# Fitting a minibinder to a SnoaL-like domain

A tyrosine on one of the target's helices offered a binder both an aromatic face to lean on and a hydroxyl for hydrogen bonding. Around it, in this SnoaL-like domain-containing protein, lay a nonpolar patch bordered by glutamates and arginines.

Target sequence: MRWFESSRPSSVTGAPFGDRLPRVLDAFARGDLEEAAGCFSAEAEYREAGAEAVRGREGIAAHFARYAAAGPAWRFEVDEVVRDGDRACVVYRFLVAGGAGEPWRERAGCATVHLDRDGLIAAWREYRG

Starting minibinder, 70 residues: QDVFPKTAEERRELKKELRKYVAGSGVEVDEKDFEAFFNIVVRGGFSYEEIKKELPKFLELQKAKNAAKQ

In silico complex, binder last:
Amino acid sequence: MRWFESSRPSSVTGAPFGDRLPRVLDAFARGDLEEAAGCFSAEAEYREAGAEAVRGREGIAAHFARYAAAGPAWRFEVDEVVRDGDRACVVYRFLVAGGAGEPWRERAGCATVHLDRDGLIAAWREYRG
Amino acid sequence: QDVFPKTAEERRELKKELRKYVAGSGVEVDEKDFEAFFNIVVRGGFSYEEIKKELPKFLELQKAKNAAKQ
């Protein structure tokens, strides 16, 4: 995965955790869903395309834990990030393993992201292609 | 042609349909595992026909898990 997002240092925010957008994207790409959930604010809203909203860091962590349970292998690939201050659009592909020797199935999407004053993700809403 | 769920209601109805298939199989299924399977294939944009092809594979994994508990 490649990062196109930023040449700016995020360390100047003063937040306890700093700017969480690069961190959450890296965590998703590695499949580290506990780390990813930790990037959300306590009252964050998370919504996959066509799904009900999941609210709060604890609810989001529980939702993400289901992706780590038994199911087909998957990957989250970031293709582009368009960012302006505390808002971003993340262009991504969600990939799911097929049978042995078959290509992975891809689904393109975009997520709108809002960061709070502490650099945590307050809102993440996905739209599919 | 396959239809993807466009709304939360359609997603819930698809999940309910798949639960009926799982119940009819007689295989004991871990609820968290079923939730993972469902979320992953829906987010991956699988058609209903593709999901039906994946369900037997998922059930075989559940059978193996059940056998390991003994």

All structures and binding effects described here were computed, not measured. Substituted residues are always the binder's, and the residues they touch are the target's. The starting design, which laid its second helix across the site, was the current lead at the outset.

## Trial 1: Val41→Ala and Gly45→His

Val41, in helix 2, grazed target Pro72, while Gly45, in the following loop, hydrogen-bonded to Arg105 through its backbone. The variant ranked far lower than the current lead and had no reliable pose. The turn may need glycine's flexibility, although shortening Val41 could also have mattered.

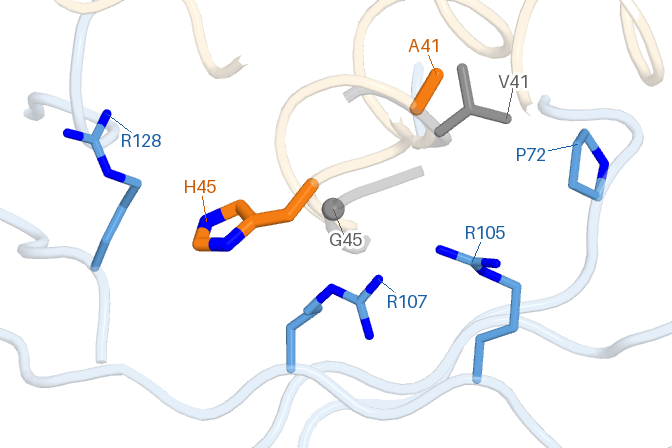
Gly45→His and Val41→Ala near target Pro72 and Arg105, with old side chains gray, new ones orange and target residues blue. These views use one predicted model apiece and draw its polar contacts as dashes; the text goes by what most predictions agree on, which may be fewer bonds.

## Trial 2: Asp33→Ile and Lys57→Arg

Asp33, in helix 2, lay against target Ala70 and hydrogen-bonded to its backbone; Lys57, in helix 3, brushed Gly99. The ranking was essentially unchanged, and neither substitution was kept. Ile33 covered Ala69 and Ala70, and Arg57 bonded to the Gly98 backbone. The binder shifted, however, and lost helix 1 contacts, perhaps cancelling the gains.

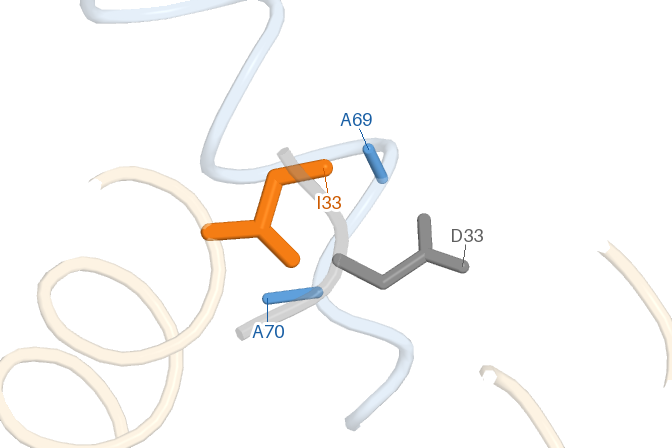
Asp33→Ile beside target Ala69 and Ala70.

## Trial 3: Asp33→Leu and Asn39→Thr

Leucine replaced the aspartate at target Ala70, and threonine replaced Asn39, which rested on Tyr67 from helix 2. The predicted effect was negative. No dependable pose emerged, so contacts could not explain it.

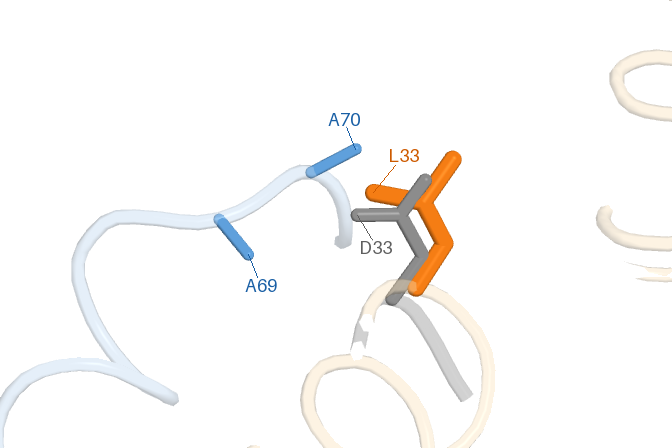
Asp33→Leu beside target Ala69 and Ala70.

## Trial 4: Asn39→Asp and Phe58→Ala

Asn39, against target Tyr67, became acidic, and Phe58, skimming Ala70 from helix 3, lost its ring. This design ranked far lower, with its placement uncertain. Aspartate may have been repelled by target Glu48, or removing the ring may have loosened the binder's core.

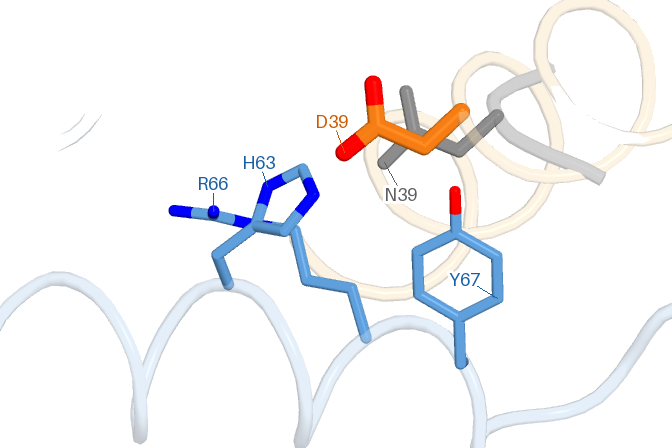
Asn39→Asp near target His63, Arg66 and Tyr67.

## Trial 5: Ala36→Asp and Lys57→Leu

Ala36, in helix 2, sat against target Ala69, whereas Lys57 only just reached Gly99. The predicted effect was strongly negative, and no convincing complex formed. Burying a carboxylate against a nonpolar surface is one plausible cause.

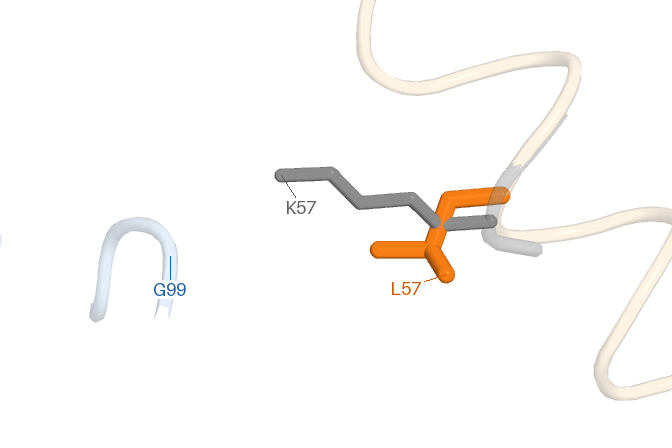
Lys57→Leu near target Gly99.

## Trial 6: Ile40→Leu and Lys57→Ser

Ile40 projected from helix 2 among target Tyr67, Gly71, Pro72, Trp74, Phe94 and Val96; Lys57 was peripheral, near Gly99. The pair ranked lower and gave no trustworthy pose. Leucine is as hydrophobic as isoleucine but branches differently, so the pocket may select for shape, though Ser57 was not cleared of blame.

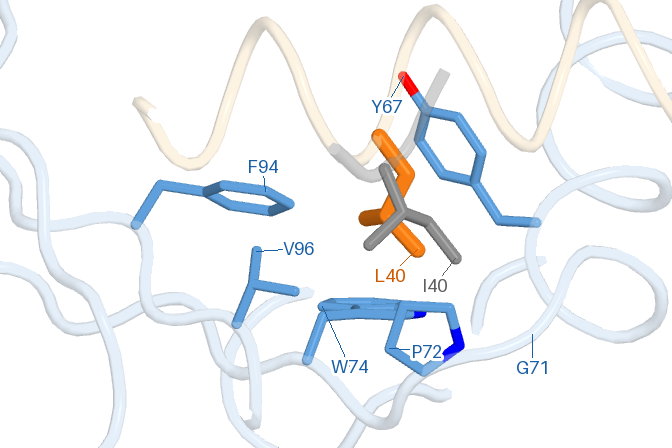
Ile40→Leu among target Tyr67, Pro72, Trp74, Phe94 and Val96.

## Trial 7: Asp33→Ile and Phe46→Leu

Isoleucine again replaced the aspartate at target Ala70, now alongside a change to loop residue Phe46, which lay on Val96 and Arg105. The design ranked higher and became the current lead.

Ile33 covered Ala69 and Ala70, and Leu46 kept the ring's partners. As in trial 2, binder Arg11 lost its salt bridge to target Glu48. The differing outcomes suggest that leucine fitted better at position 46, although the earlier Arg57 clouds that comparison.

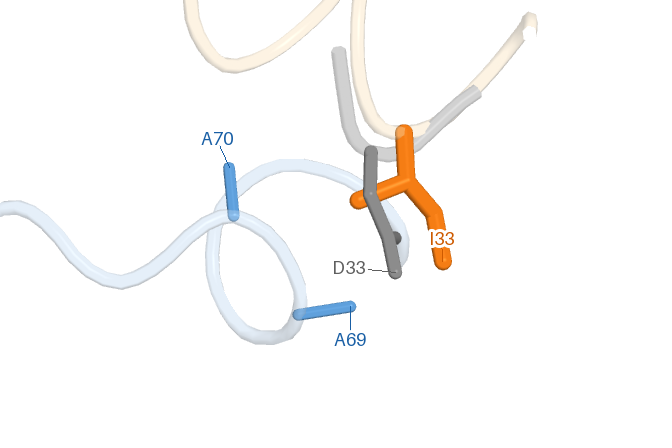
Asp33→Ile against target Ala69 and Ala70.

## Trial 8: Lys6→Glu and Ala36→Val

Lys6, in the N-terminal loop, had no lasting partner, and Ala36 now rested on target Arg66 and Tyr67. The predicted effect was positive, and both substitutions were carried forward. Val36 kept those contacts and added Ala70, probably filling space against the target's helix. Glu6 still had no steady contact, but its charge may have suited this arginine-rich surface.

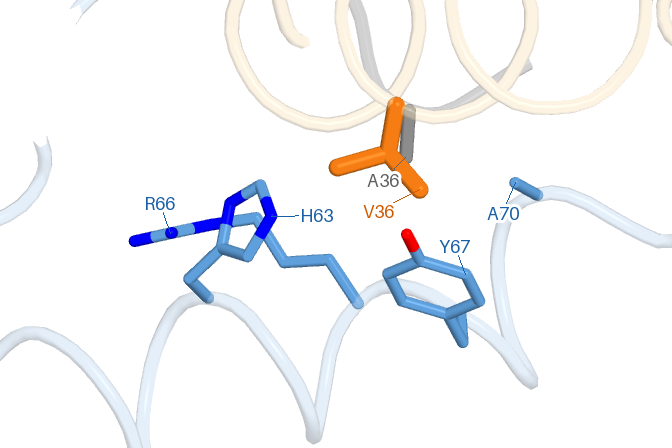
Ala36→Val beside target Arg66, Tyr67 and Ala70.

## Trial 9: Phe4→Tyr and Asn39→Gln

Phe4, in the N-terminal loop, grazed target Arg105, and Asn39 by now hydrogen-bonded to Glu48. Ranking higher, this variant took over as the current lead.

Tyr4 lay against Arg107. Gln39 kept the Glu48 bond, added one to the Ala49 backbone and touched Ala51, so its extra methylene apparently brought the amide within reach of that loop. Binder Ile40 also met target Trp74, while Val36 left Ala70. The two substitutions' contributions could not be separated.

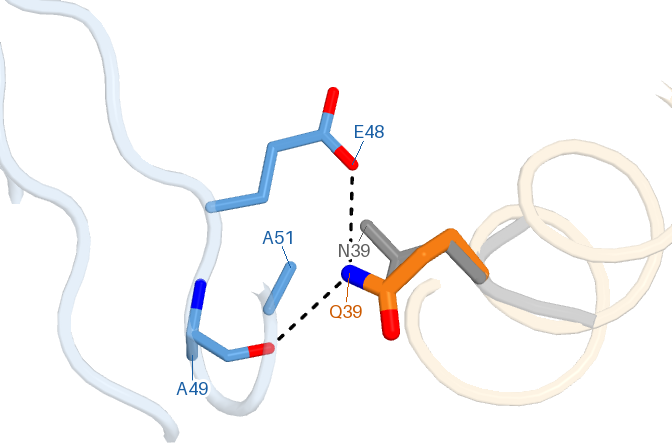
Asn39→Gln beside target Glu48, Ala49 and Ala51.

## Trial 10: Glu6→Arg and Arg43→Lys

In the current lead, Glu6 formed a salt bridge with target Arg107. Arg43, in helix 2, paired with Glu48 and Glu126, hydrogen-bonded to Tyr67 and leaned on Phe94. The predicted effect was strongly negative, leaving no credible pose. Lysine keeps the charge but lacks the broad guanidinium group that can serve several partners at once, and Arg6 may have repelled Arg107.

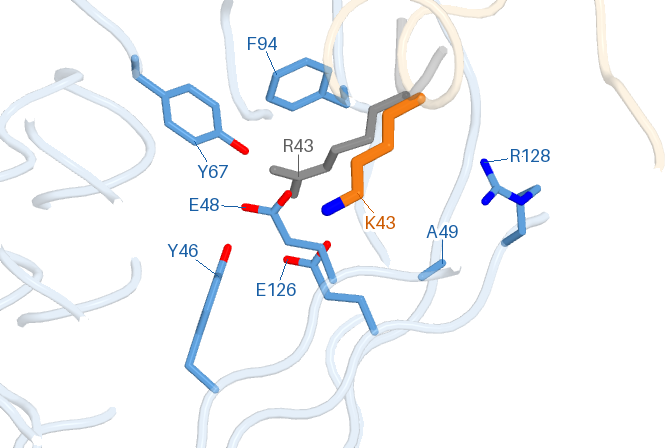
Arg43→Lys among target Glu48, Tyr67, Phe94 and Glu126.

## Trial 11: Phe37→Lys and Val41→Leu

Both helix 2 residues faced target Pro72, Phe37 firmly and Val41 marginally. Their replacements ranked far lower. Lys37 touched Ala70 and Pro72, Leu41 brushed Val96, and binder Asp2 lost a salt bridge to target Arg105. A flexible, charged chain was probably a poor stand-in for a ring against proline.

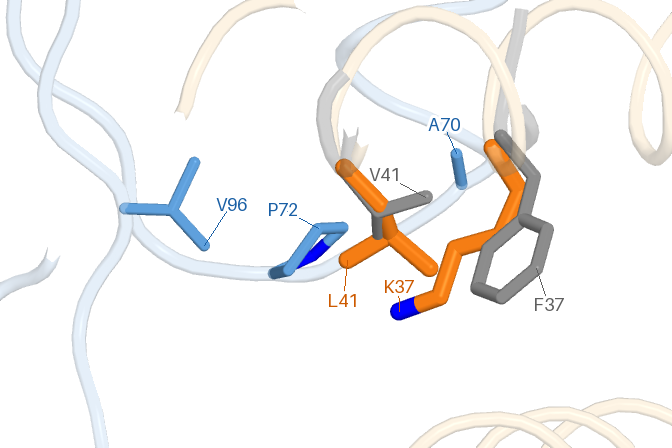
Phe37→Lys and Val41→Leu near target Ala70, Pro72 and Val96.

## Trial 12: Ile33→Glu and Glu50→Tyr

Ile33 covered target Arg66, Ala69 and Ala70, while Glu50, in helix 3, formed a salt bridge with Arg105. The design ranked far below the current lead. Glu33 retained only Arg66, and Tyr50 turned to the Ala97 backbone and Gly98. Losing nonpolar cover and an ion pair together likely accounted for the fall.

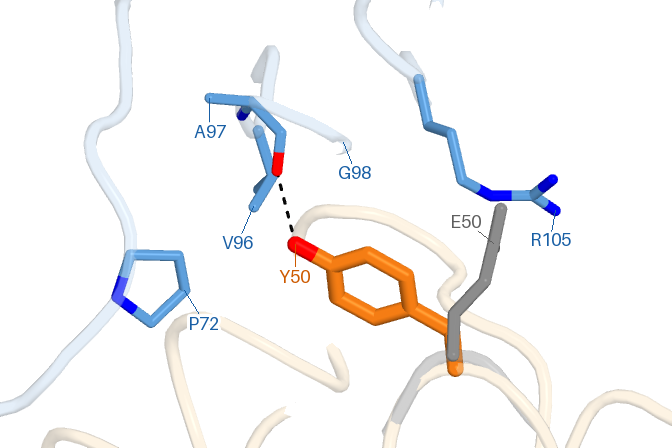
Glu50→Tyr near target Ala97, Gly98 and Arg105.

## Trial 13: Leu46→Ile and Phe58→Leu

Leu46 lay on target Val96 and Arg105, and Phe58 now rested on Ala70. Conservative as both substitutions were, the predicted effect was strongly negative, and the pose was unresolved. Branching next to the backbone may have strained the loop at position 46, or the smaller Leu58 may have underfilled its space.

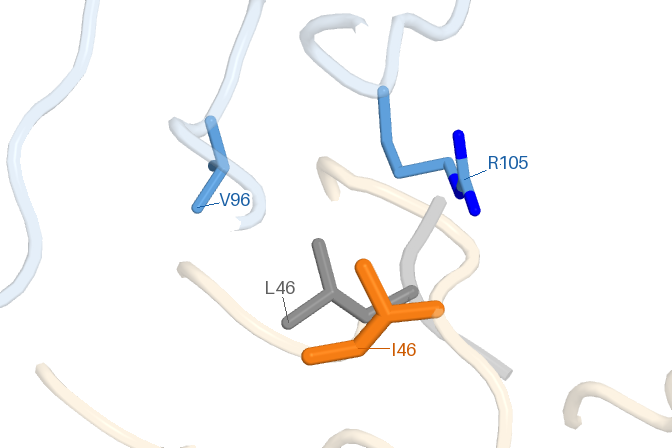
Leu46→Ile near target Val96 and Arg105.

## Trial 14: Glu50→Asp and Phe58→Leu

The acid paired with target Arg105 was shortened, and the ring on Ala70 again became leucine. This variant ranked lower. Asp50 kept the salt bridge and Leu58 still touched Ala70, but binder Ile40 left Trp74 and binder Gln62 lost its bond to the Ala69 backbone. The smaller side chains may have unsettled the wider fit.

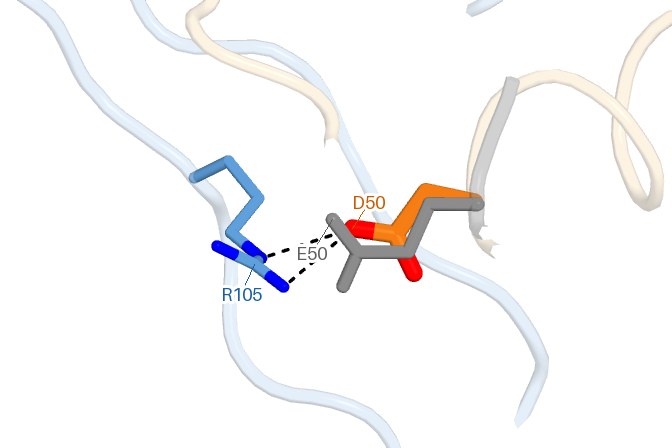
Glu50→Asp beside target Arg105.

## Trial 15: Lys32→Arg and Glu50→Gly

Lys32, in helix 2, lay against target Arg66 despite their like charges, and Glu50 held Arg105. The predicted effect was strongly negative. Arg32 behaved much as lysine had, but Gly50 made no steady contact, and the backbone hydrogen bond between binder Gly44 and target Glu106 disappeared. Glycine seems the likelier cause, since it removed the ion pair and tends to destabilize helices.

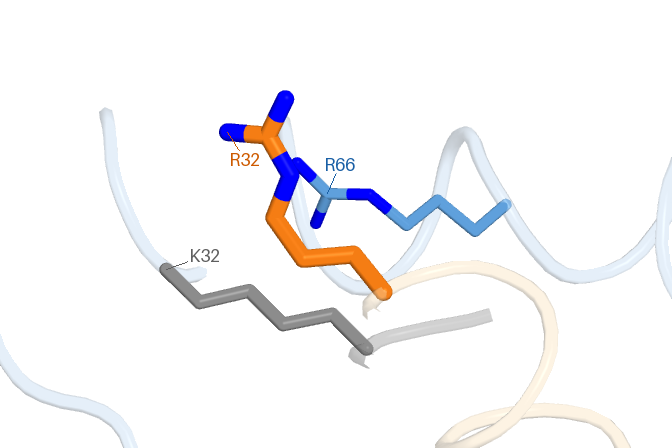
Lys32→Arg beside target Arg66.

## Trial 16: Arg43→His and Leu46→Glu

Arg43 bridged target Glu48, Glu126 and Tyr67, and Leu46 covered Val96 and Arg105. The variant ranked far lower. His43 touched Tyr92 and Phe94 but made none of arginine's polar bonds, presumably being too short and largely uncharged. Glu46 kept leucine's neighbours, placing a charge against valine without forming a salt bridge to Arg105.

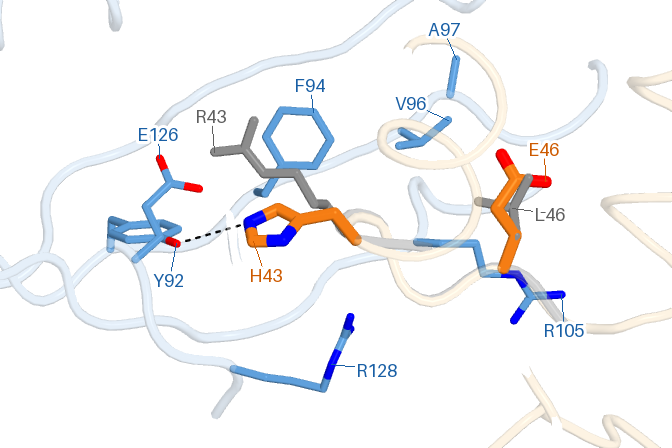
Arg43→His and Leu46→Glu near target Tyr92, Phe94, Val96, Arg105 and Glu126.

## Trial 17: Ile33→Met and Val36→Ser

Ile33 lay on target Arg66, Ala69 and Ala70, and Val36 on Arg66 and Tyr67. The predicted effect was negative. Both new residues kept those partners, but binder Phe58 and Gln62 lost contact with target Ala70 and Ala69, respectively. Flexible methionine and small, polar serine may have seated the binder less firmly.

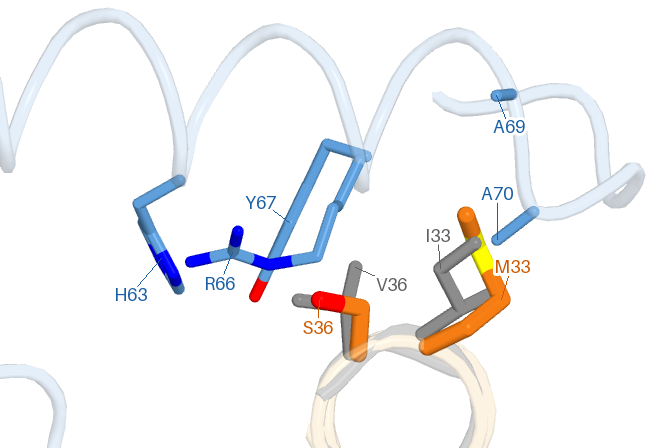
Ile33→Met and Val36→Ser near target Arg66, Tyr67, Ala69 and Ala70.

## The final design

The best design came from trial 9 and carried Phe4→Tyr, Lys6→Glu, Asp33→Ile, Ala36→Val, Asn39→Gln and Phe46→Leu. It ranked far higher than the start, with a confidently predicted interface.

Final sequence: QDVYPETAEERRELKKELRKYVAGSGVEVDEKIFEVFFQIVVRGGLSYEEIKKELPKFLELQKAKNAAKQ

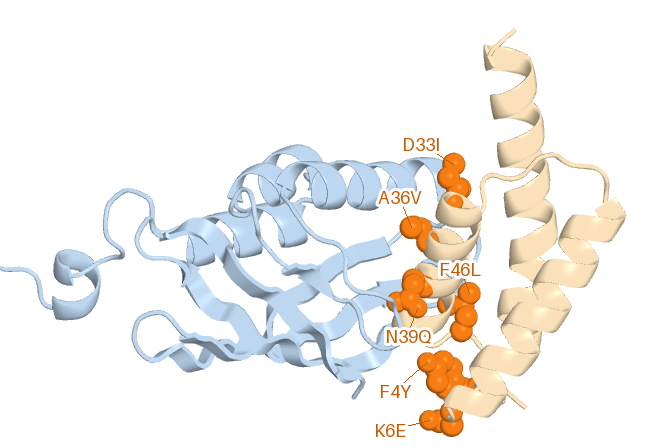
The final complex, with the target pale blue, the binder pale orange and substituted side chains as orange spheres.

## What this target wants

The predictions favored a nonpolar face on helix 2: Ile33 and Val36 against the target helix running through Arg66 to Ala70, Phe37 on Pro72, and Ile40 among Tyr67, Trp74, Phe94 and Val96. Beside that face, they favored long polar side chains, with Arg43 joining target Glu48 and Glu126, and Gln39 reaching the Glu48 loop.

Target Arg105 and Arg107 were best met by binder acids (Asp2, Glu6 and Glu50), together with packing from Leu46 and Tyr4. The best design also kept Gly45 in the turn and Phe58 against target Ala70.

Because substitutions came in pairs, individual preferences remain inferences. The predictions argued against introducing charge on the nonpolar face, replacing Arg43 or removing the acid at position 50. They also counselled against treating similar residues as interchangeable, since designs that exchanged leucine and isoleucine at position 40 or 46 ranked lower.